User: The target is a DUF6916 domain-containing protein from Xanthomonadales, possibly just one domain of it.

Target sequence: MNIAIHEISADTFANLGDGTIDIARADGSRLSLRLHGVSPLGAHGPRPVPPFSAILIAPDGTQLAQGVYALEHPTLGQLELFLVPIAPKDGQPAYEIVFN

Starting antibody Fv, numbered sequentially along each chain: VH: EVQLVESGGGLVQPGGSLRLSCAASGFSKGFYLDSWVRQAPGKGLEWVASIFEQFGYIDYADSVKGRFTISADTSKNTAYLQMNSLRAEDTAVYYCARLELPPDSITLWGQGTLVTVSS VL: DIQMTQSPSSLSASVGDRVTITCRASQDVDNYLAWYQQKPGKAPKLLIYSASNLQSGVPSRFSGSGSGTDFTLTISSLQPEDFATYYCQQSFYLRITFGQGTKVEIK

Modelled complex:
């Protein structure tokens, strides 16, 4: 099932099953990211649902540059989303996805 | 055929405001991070702000945060930089640049628009 | 914030010389490093992307190498039209940052 990006909400991310989402890399390998949390961003956005960000944790040694990645989840289907590397969380590589 | 064209530069007094525009044309479909980069006279390149409107990402250099606002109108292929509370150190040529994702490089720069902040 | 430090800040060389410019990132940026040439009064022009890939239309005398934190731009045989300032730039992080520039002057 493919959910539309404008339908994705903070609850959509907070209610992921085991809290993971897979990324397909350019070399054909796959990387599993774990949801660390979601945070509201405020009321001023163009989307029909409130804006939020999701923080994802990657395995040690992961190095992804900012970019658009294909994410896959059994419930969400396939999505192209912009990931931005941020400061590590609990010593693990961390990435942010913003939904404004 | 691919172009970035800046406009809106000029002379302004300290504390004043200007709005810069960057019109893009001829770009193929793809993912582009719209950025403003400035260059003070005789100085190097300084990143100012970036927006990825499709995904709602915005960020600013610390030197302009709170005074400048970047925005985009994807239907017009245009990015904007609203500059408020201008200071003498904001005097520079302002370039718009599109960082193509991938390969995460700036393949094309605009010609630049001069902003002069002077009494 | 990622600081990009270029060296040297300027150099003088003769036509035909091999020129080497270095760039050091304060954090690992993998191969997300670009090199730009800027001539007086002109916008920058992309030379090298992804640390070592030559942009289409750029002469083969330009080459780039390195990964992680240490990068090099080489001009194998300097030409009169290579008089310019060169900048490195990282794009691993959203806050893209540039080196301070290296001015290349022809003797």
């Amino acid at each position: 099932m493919n959910i539309a990006i404008h339908e994705i909400s903070a609850d959509t991310f907070a209610n992921l099953g085991d809290g993971t989402i897979d990324i397909a890399r350019a070399d054909g390998s796959r990387l599993s990211l774990r949801l660390h949390g979601v945070s509201p961003l405020g009321a001023h956005g163009p989307r029909p649902v409130p804006p939020f960000s999701a923080i994802l944790i990657a395995p040690d040694g992961t190095q992804l540059a900012q970019g658009v990645y294909a994410l896959e989840h059994p419930t969400l289907g396939q999505l192209e989303l912009f990931l931005v590397p941020i400061a590590p969380k609990d010593g693990q590589p961390a990435y942010e996805i913003v939904f404004n | 055929e691919v172009q970035l064209v800046e406009s809106g530069g000029g002379l302004v007094q300290p504390g004043g405001s200007l709005r810069l525009s960057c019109a893009a044309s001829g770009f193929s479909k793809g993912f582009y991070l719209d950025s403003w980069v400035r260059q003070a006279p005789g100085k190097g390149l300084e990143w100012v702000a970036s927006i990825f409107e499709q995904f709602g990402y915005i960020d600013y250099a610390d030197s302009v945060k709170g005074r400048f606002t970047i925005s985009a109108d994807t239907s017009k292929n245009t990015a904007y930089l609203q500059m408020n509370s201008l200071r003498a150190e904001d005097t520079a040529v302002y370039y718009c640049a599109r960082l193509e994702l991938p390969p995460d490089s700036i393949t094309l720069w605009g010609q630049g628009t001069l902003v002069t902040v002077s009494s | 914030d990622i600081q990009m430090t270029q060296s040297p800040s300027s150099l003088s060389a003769s036509v035909g010389d091999r020129v080497t410019i270095t760039c050091r990132a304060s954090q690992d940026v993998d191969n997300y490093l670009a090199w730009y040439q800027q001539k007086p009064g002109k916008a920058p022009k992309l030379l090298i992307y992804s640390a070592s890939n030559l942009q289409s239309g750029v002469p083969s005398r330009f080459s780039g190498s390195g990964s992680g934190t240490d990068f090099t731009l080489t001009i194998s045989s300097l030409q009169p039209e290579d008089f310019a300032t060169y900048y490195c730039q990282q794009s691993f992080y959203l806050r893209i940052t540039f080196g301070q520039g290296t001015k290349v002057e022809i003797k």

Model: Every structure and binding effect here is a prediction, and nothing comes from measurement.

User: If heavy Y57D + light D30N + light F92N + light L94N were made, would you predict a stronger or weaker binder?

Model: Much weaker, with no reliable pose predicted. In the starting design, heavy Y57 covers target F82, V84 and V98, light F92 lies along target Q63 to A65 and P85, and light L94 meets target Q66 and F82. Polar replacements probably suit this largely hydrophobic surface poorly.

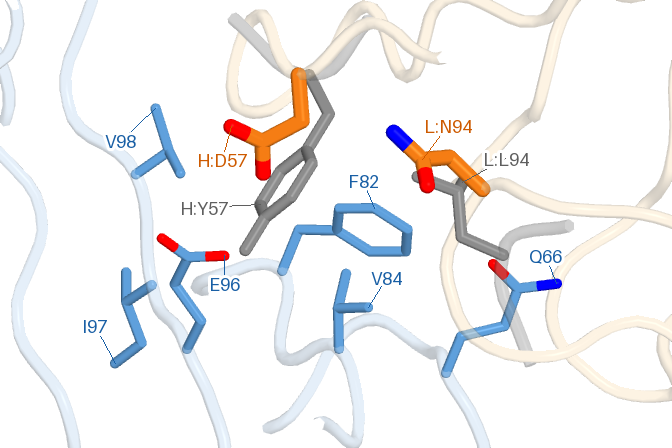
Heavy Y57D + light L94N overlaid on the earlier pose near target Q66, F82 and V84, with old side chains gray, new ones orange and target residues blue. The close-ups each come from a single predicted structure, whose polar contacts are dashed; the discussion ignores those that don't recur across predictions.

User: Give me a call on heavy Y57L + light D28N + light F92S + light Y93F: keep, cut, or indifferent?

Model: Cut; predicted binding worsens sharply, and the model cannot place the antibody. Serine removes the light F92 ring, while leucine cannot reproduce heavy Y57's hydrogen bond to the target E96 backbone. Either could matter, but neither is isolated.

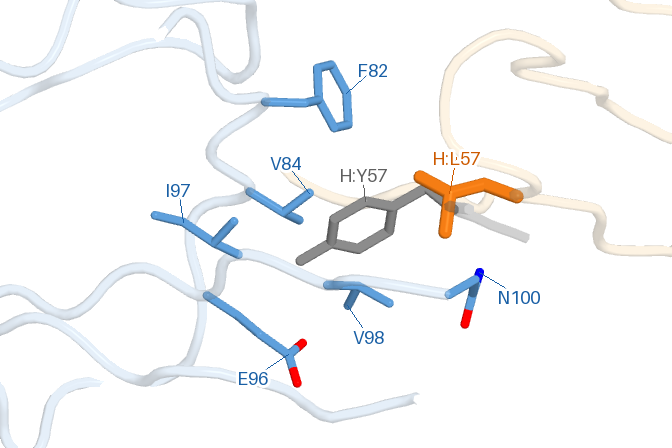
Heavy Y57L beside target F82, V84, E96 and V98.

User: What happens to binding if we go with heavy F52S + light Y32H + light Y93E?

Model: It is predicted to get far weaker, with no dependable complex. The parent sequence sets heavy F52 against target V68 and F82, light Y32 against target A65, and light Y93 against target P85. Making all three smaller or more polar plausibly sacrifices too much nonpolar contact.

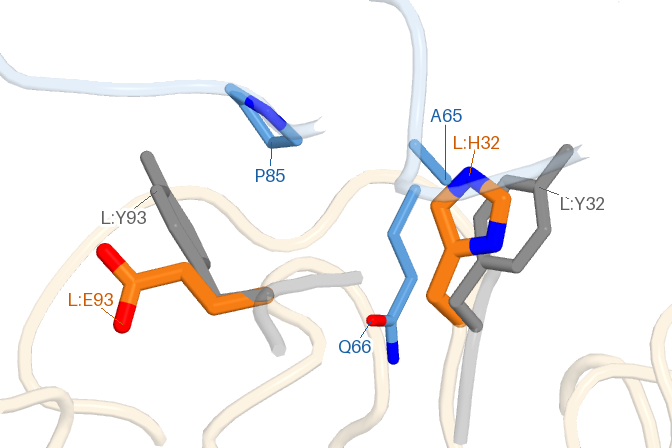
Light Y32H + light Y93E overlaid on the earlier pose near target A65, Q66 and P85.

User: Is binding better after heavy Y57M + heavy L101G, or not?

Model: Not better; it is predicted to be about unchanged, so the parent sequence stays. Heavy M57 still covers target F82, V84 and V98 without tyrosine's hydrogen bond, suggesting that hydrophobic coverage matters more there. Heavy G101 gives up leucine's contact with target F82, and light L94 loses its backbone hydrogen bond to target Q66.

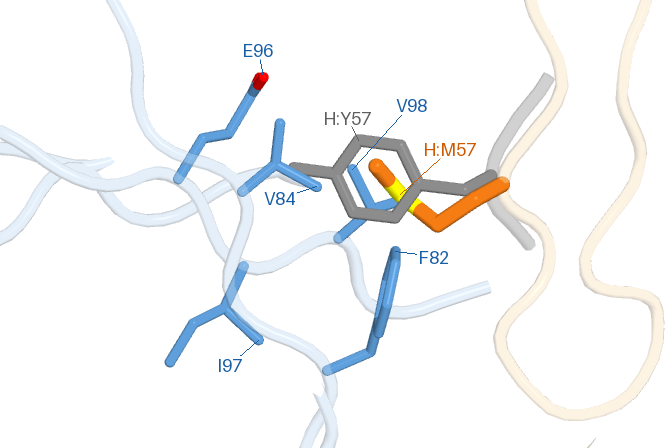
Heavy Y57M beside target F82, V84 and V98.

User: Would you expect light D28A + light Y93M to give a stronger or weaker binder?

Model: Far weaker in the prediction, which finds no trustworthy pose. Alanine cannot make light D28's hydrogen bond to target Q63, and methionine replaces the light Y93 ring beside target P85. Those contacts alone do not clearly explain so large a drop.

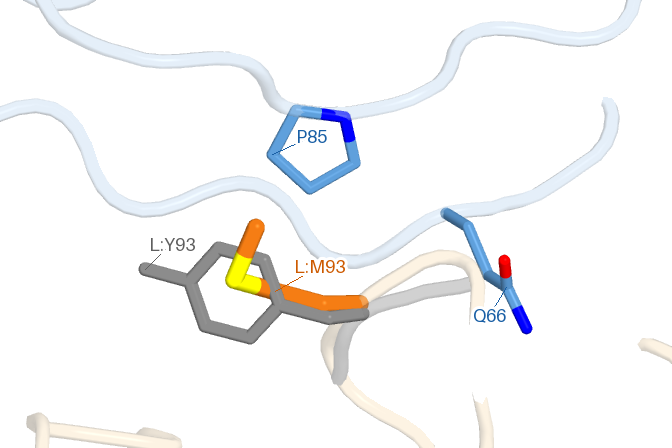
Light Y93M beside target Q66 and P85.

User: Your call on heavy F31Y + heavy G56M + heavy D104Q + light D30Y: keep, cut, or indifferent?

Model: Keep; predicted binding improves, and this becomes the parent sequence. Heavy Y31's added hydroxyl hydrogen-bonds to target E80. Heavy M56 keeps glycine's backbone bond to target N100 and adds a side chain against target R47. Two aspartates that only grazed the target give way to fuller contacts: heavy Q104 bonds to the target Q66 backbone, and light Y30 rests on target Q63.

Together these gains apparently outweigh the hydrogen bonds lost at heavy Y57, light D28 and light L94.

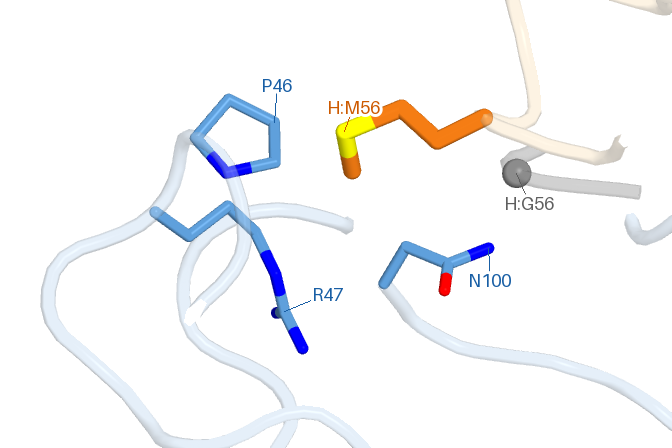
Heavy G56M beside target P46, R47 and N100.

User: What happens with heavy L101F + heavy S105A + light F92Y + light L94V?

Model: Modelled binding improves, and all four substitutions carry forward. Light Y92 trades contact with target Q63 for a hydrogen bond to the target L64 backbone. Light V94 meets target Q66, F82 and V84, where leucine in the parent sequence reached only V84, so the shorter side chain may fit better. Heavy F101 keeps target Q66 but loses F82, and heavy position 105 makes no lasting contact either way.

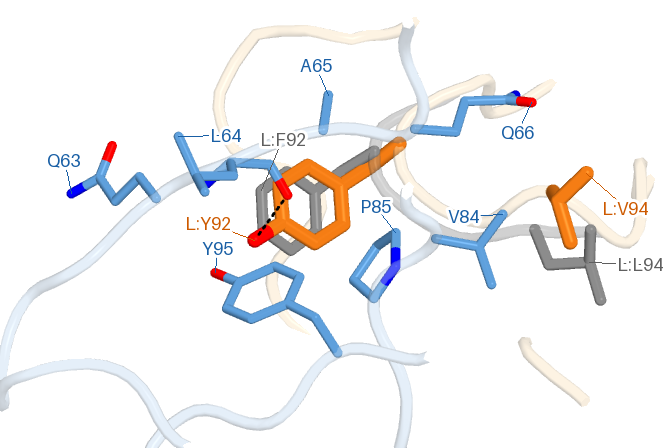
Light F92Y + light L94V beside target L64, Q66, V84 and P85.

User: Is binding better after heavy Y31I + light V94L, or not?

Model: Not. It is predicted to be far worse, with no settled pose. Heavy I31 cannot hydrogen-bond to target E80, and light L94 may disturb valine's fit against target F82 and V84. Earlier designs accommodate that leucine, though, so it is not inherently incompatible.

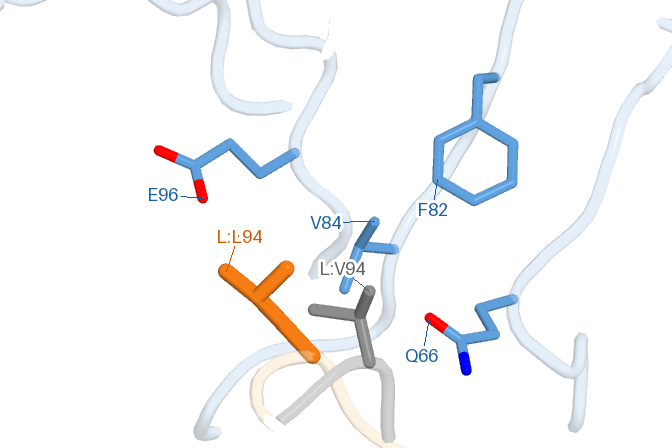
Light V94L beside target Q66, F82 and V84.

User: Would heavy F55I + heavy M56N + heavy Y57M + heavy F101V make a stronger or weaker binder?

Model: Much weaker, as predicted, and the pose becomes uncertain. Heavy F55 spans target I5, V68 and E80 to F82, while heavy M56 touches target I5, R47 and F99. Shrinking both probably uncovers much of that surface. Heavy Y57M is a less obvious suspect, since round four tolerates it.

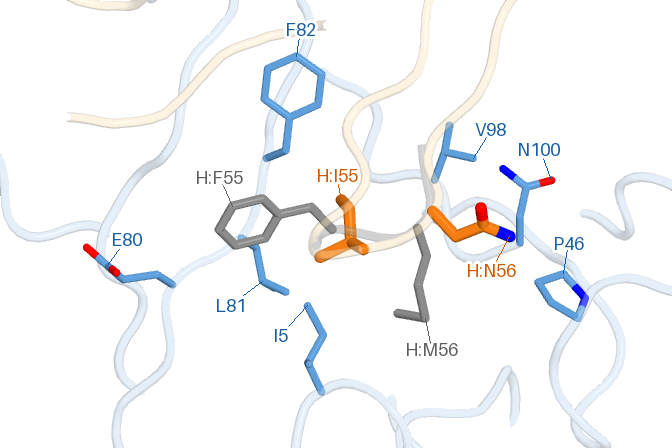
Heavy F55I + heavy M56N overlaid on the earlier pose near target I5, E80, F82 and N100.

User: Keep, cut, or indifferent on heavy M56W + light Y30R + light Y93Q + light V94L?

Model: Cut; computed binding falls steeply, and no convincing complex emerges. Rigid tryptophan may not fit where flexible heavy M56 lies, between target I5, R47 and F99. The light chain also loses its rings against target Q63 and P85 and its valine against target F82, so the cause remains open.

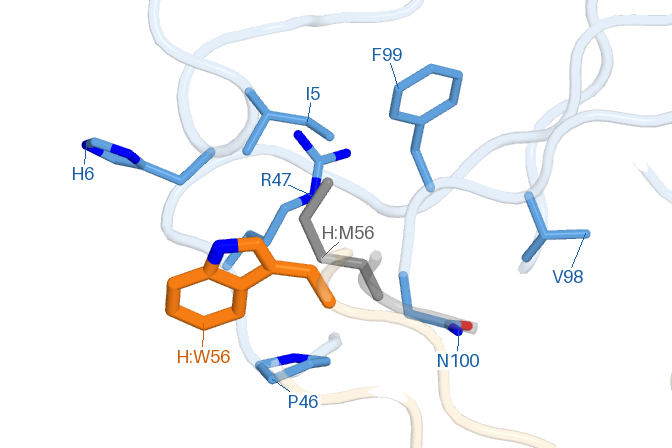
Heavy M56W beside target I5, R47, F99 and N100.

User: What happens to binding with heavy M56I + light Y93F?

Model: It gets weaker in the prediction, so the parent sequence stands. Heavy I56 retains target R47, F99 and the backbone bonding to N100, but no longer reaches target I5. Light F93 keeps tyrosine's contacts. Isoleucine's shorter, branched shape is thus a plausible cause, though not an isolated one.

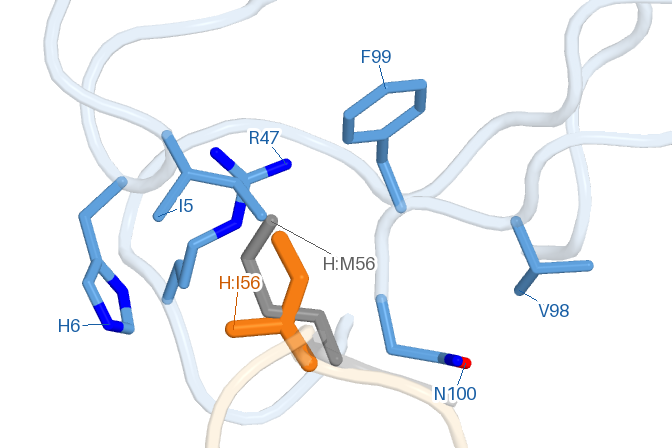
Heavy M56I beside target I5, R47, F99 and N100.

User: Is binding better after heavy F52V + heavy M56G + light Y92W?

Model: No, it is predicted to be far worse. Heavy G56 retains only a backbone bond to target N100, leaving target I5, R47 and F99 behind. Light W92 gains contact with target Q63 but lacks tyrosine's bond to the target L64 backbone. Heavy V52 keeps target F82 and loses V68. These losses may add up.

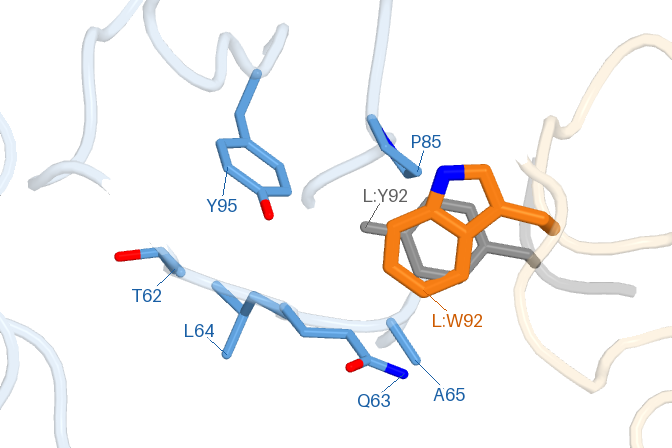
Light Y92W beside target Q63, L64, A65 and P85.

User: With heavy L99H + light Y93D, would you predict a stronger or weaker binder?

Model: Stronger, by prediction, making this the parent sequence. Light D93 keeps the backbone bond to target Q66 but leaves P85, so a ring appears unnecessary there. Heavy H99, like leucine, only brushes target Q66. Heavy Y57 regains target V84, while heavy M56 loses target F99 and light Y92 loses its bond to target L64. The contacts do not explain the gain.

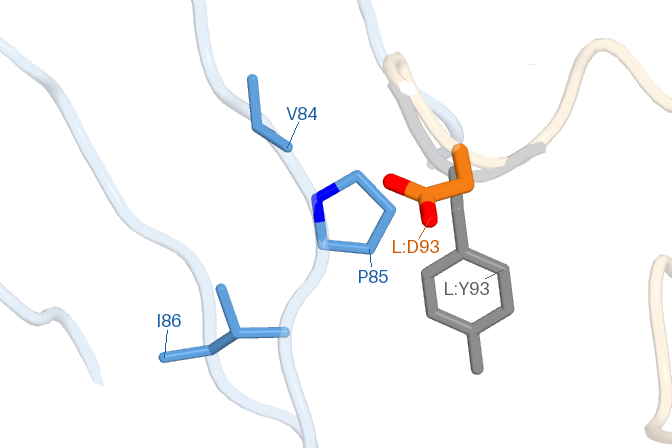
Light Y93D beside target V84, P85 and I86.

User: Give me a call on heavy I58F + light Y30F + light S91D.

Model: Cut; predicted binding worsens. Heavy F58 makes fuller contact with target N100, and light F30 stays against target Q63. However, light D91 bonds to target Q66 through its side chain in place of serine's backbone, and light D93's bond to that glutamine disappears. The added charge may unsettle this arrangement.

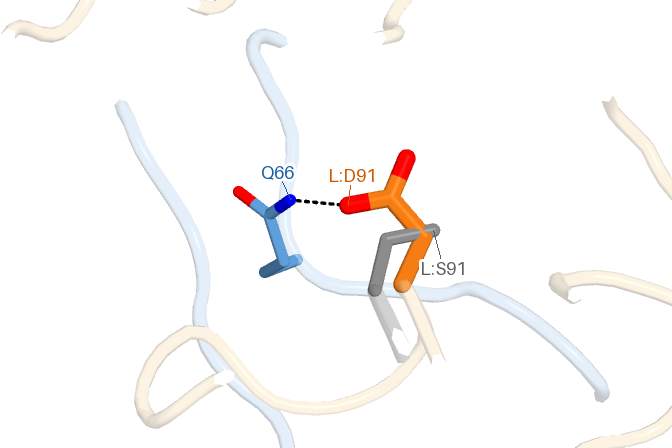
Light S91D beside target Q66.

User: What happens if we go with heavy F52V + heavy I58T + light N53T?

Model: Predicted binding improves, and all three are kept. Heavy V52 again holds target F82 without V68, which suggests it is not solely responsible for the drop in round twelve. Neither threonine makes steady contact. Heavy L33 also leaves target F82, and light D93 loses its bond to target Q66, so the visible contacts cannot account for the improvement.

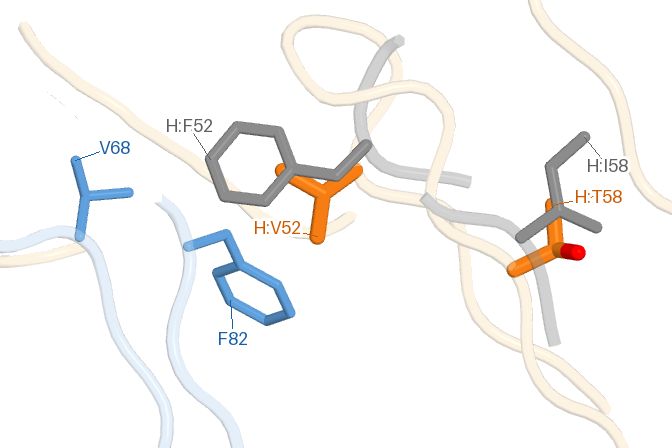
Heavy F52V + heavy I58T, with target V68 and F82 drawn.

User: Which design is best overall, and what does this target want?

Model: The design from that last round is predicted to bind far better than the start, with a confidently modelled interface.

Its sequence: VH: EVQLVESGGGLVQPGGSLRLSCAASGFSKGYYLDSWVRQAPGKGLEWVASIVEQFMYTDYADSVKGRFTISADTSKNTAYLQMNSLRAEDTAVYYCARHEFPPQAITLWGQGTLVTVSS VL: DIQMTQSPSSLSASVGDRVTITCRASQDVYNYLAWYQQKPGKAPKLLIYSASTLQSGVPSRFSGSGSGTDFTLTISSLQPEDFATYYCQQSYDVRITFGQGTKVEIK

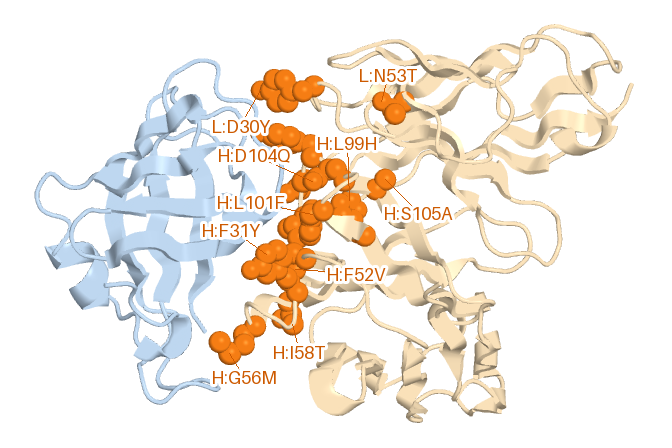
The whole final complex, with the target pale blue, the binder pale orange and side chains that differ from the start as orange spheres.

The predictions favor hydrophobic coverage around target V68, F82, V84 and V98. That means a broad ring at heavy 55, tyrosine or methionine at heavy 57, phenylalanine at heavy 101, and a compact valine at light 94, with valine sufficing at heavy 52. At the edges, they favor heavy Y31 bonding to target E80 and a flexible heavy M56 beside target P46, R47 and N100.

They also favor hydrogen bonds to target Q66, from the heavy Q104 side chain and the backbones of light S91 and Y92, with aromatic residues at light 30, 32 and 92 lining target Q63 to A65.

The predictions argue against small polar residues at light 92, replacing heavy M56, adding charge at light 91, and stripping several hydrophobic contacts at once. Since every round combines substitutions, each single-position preference remains an inference.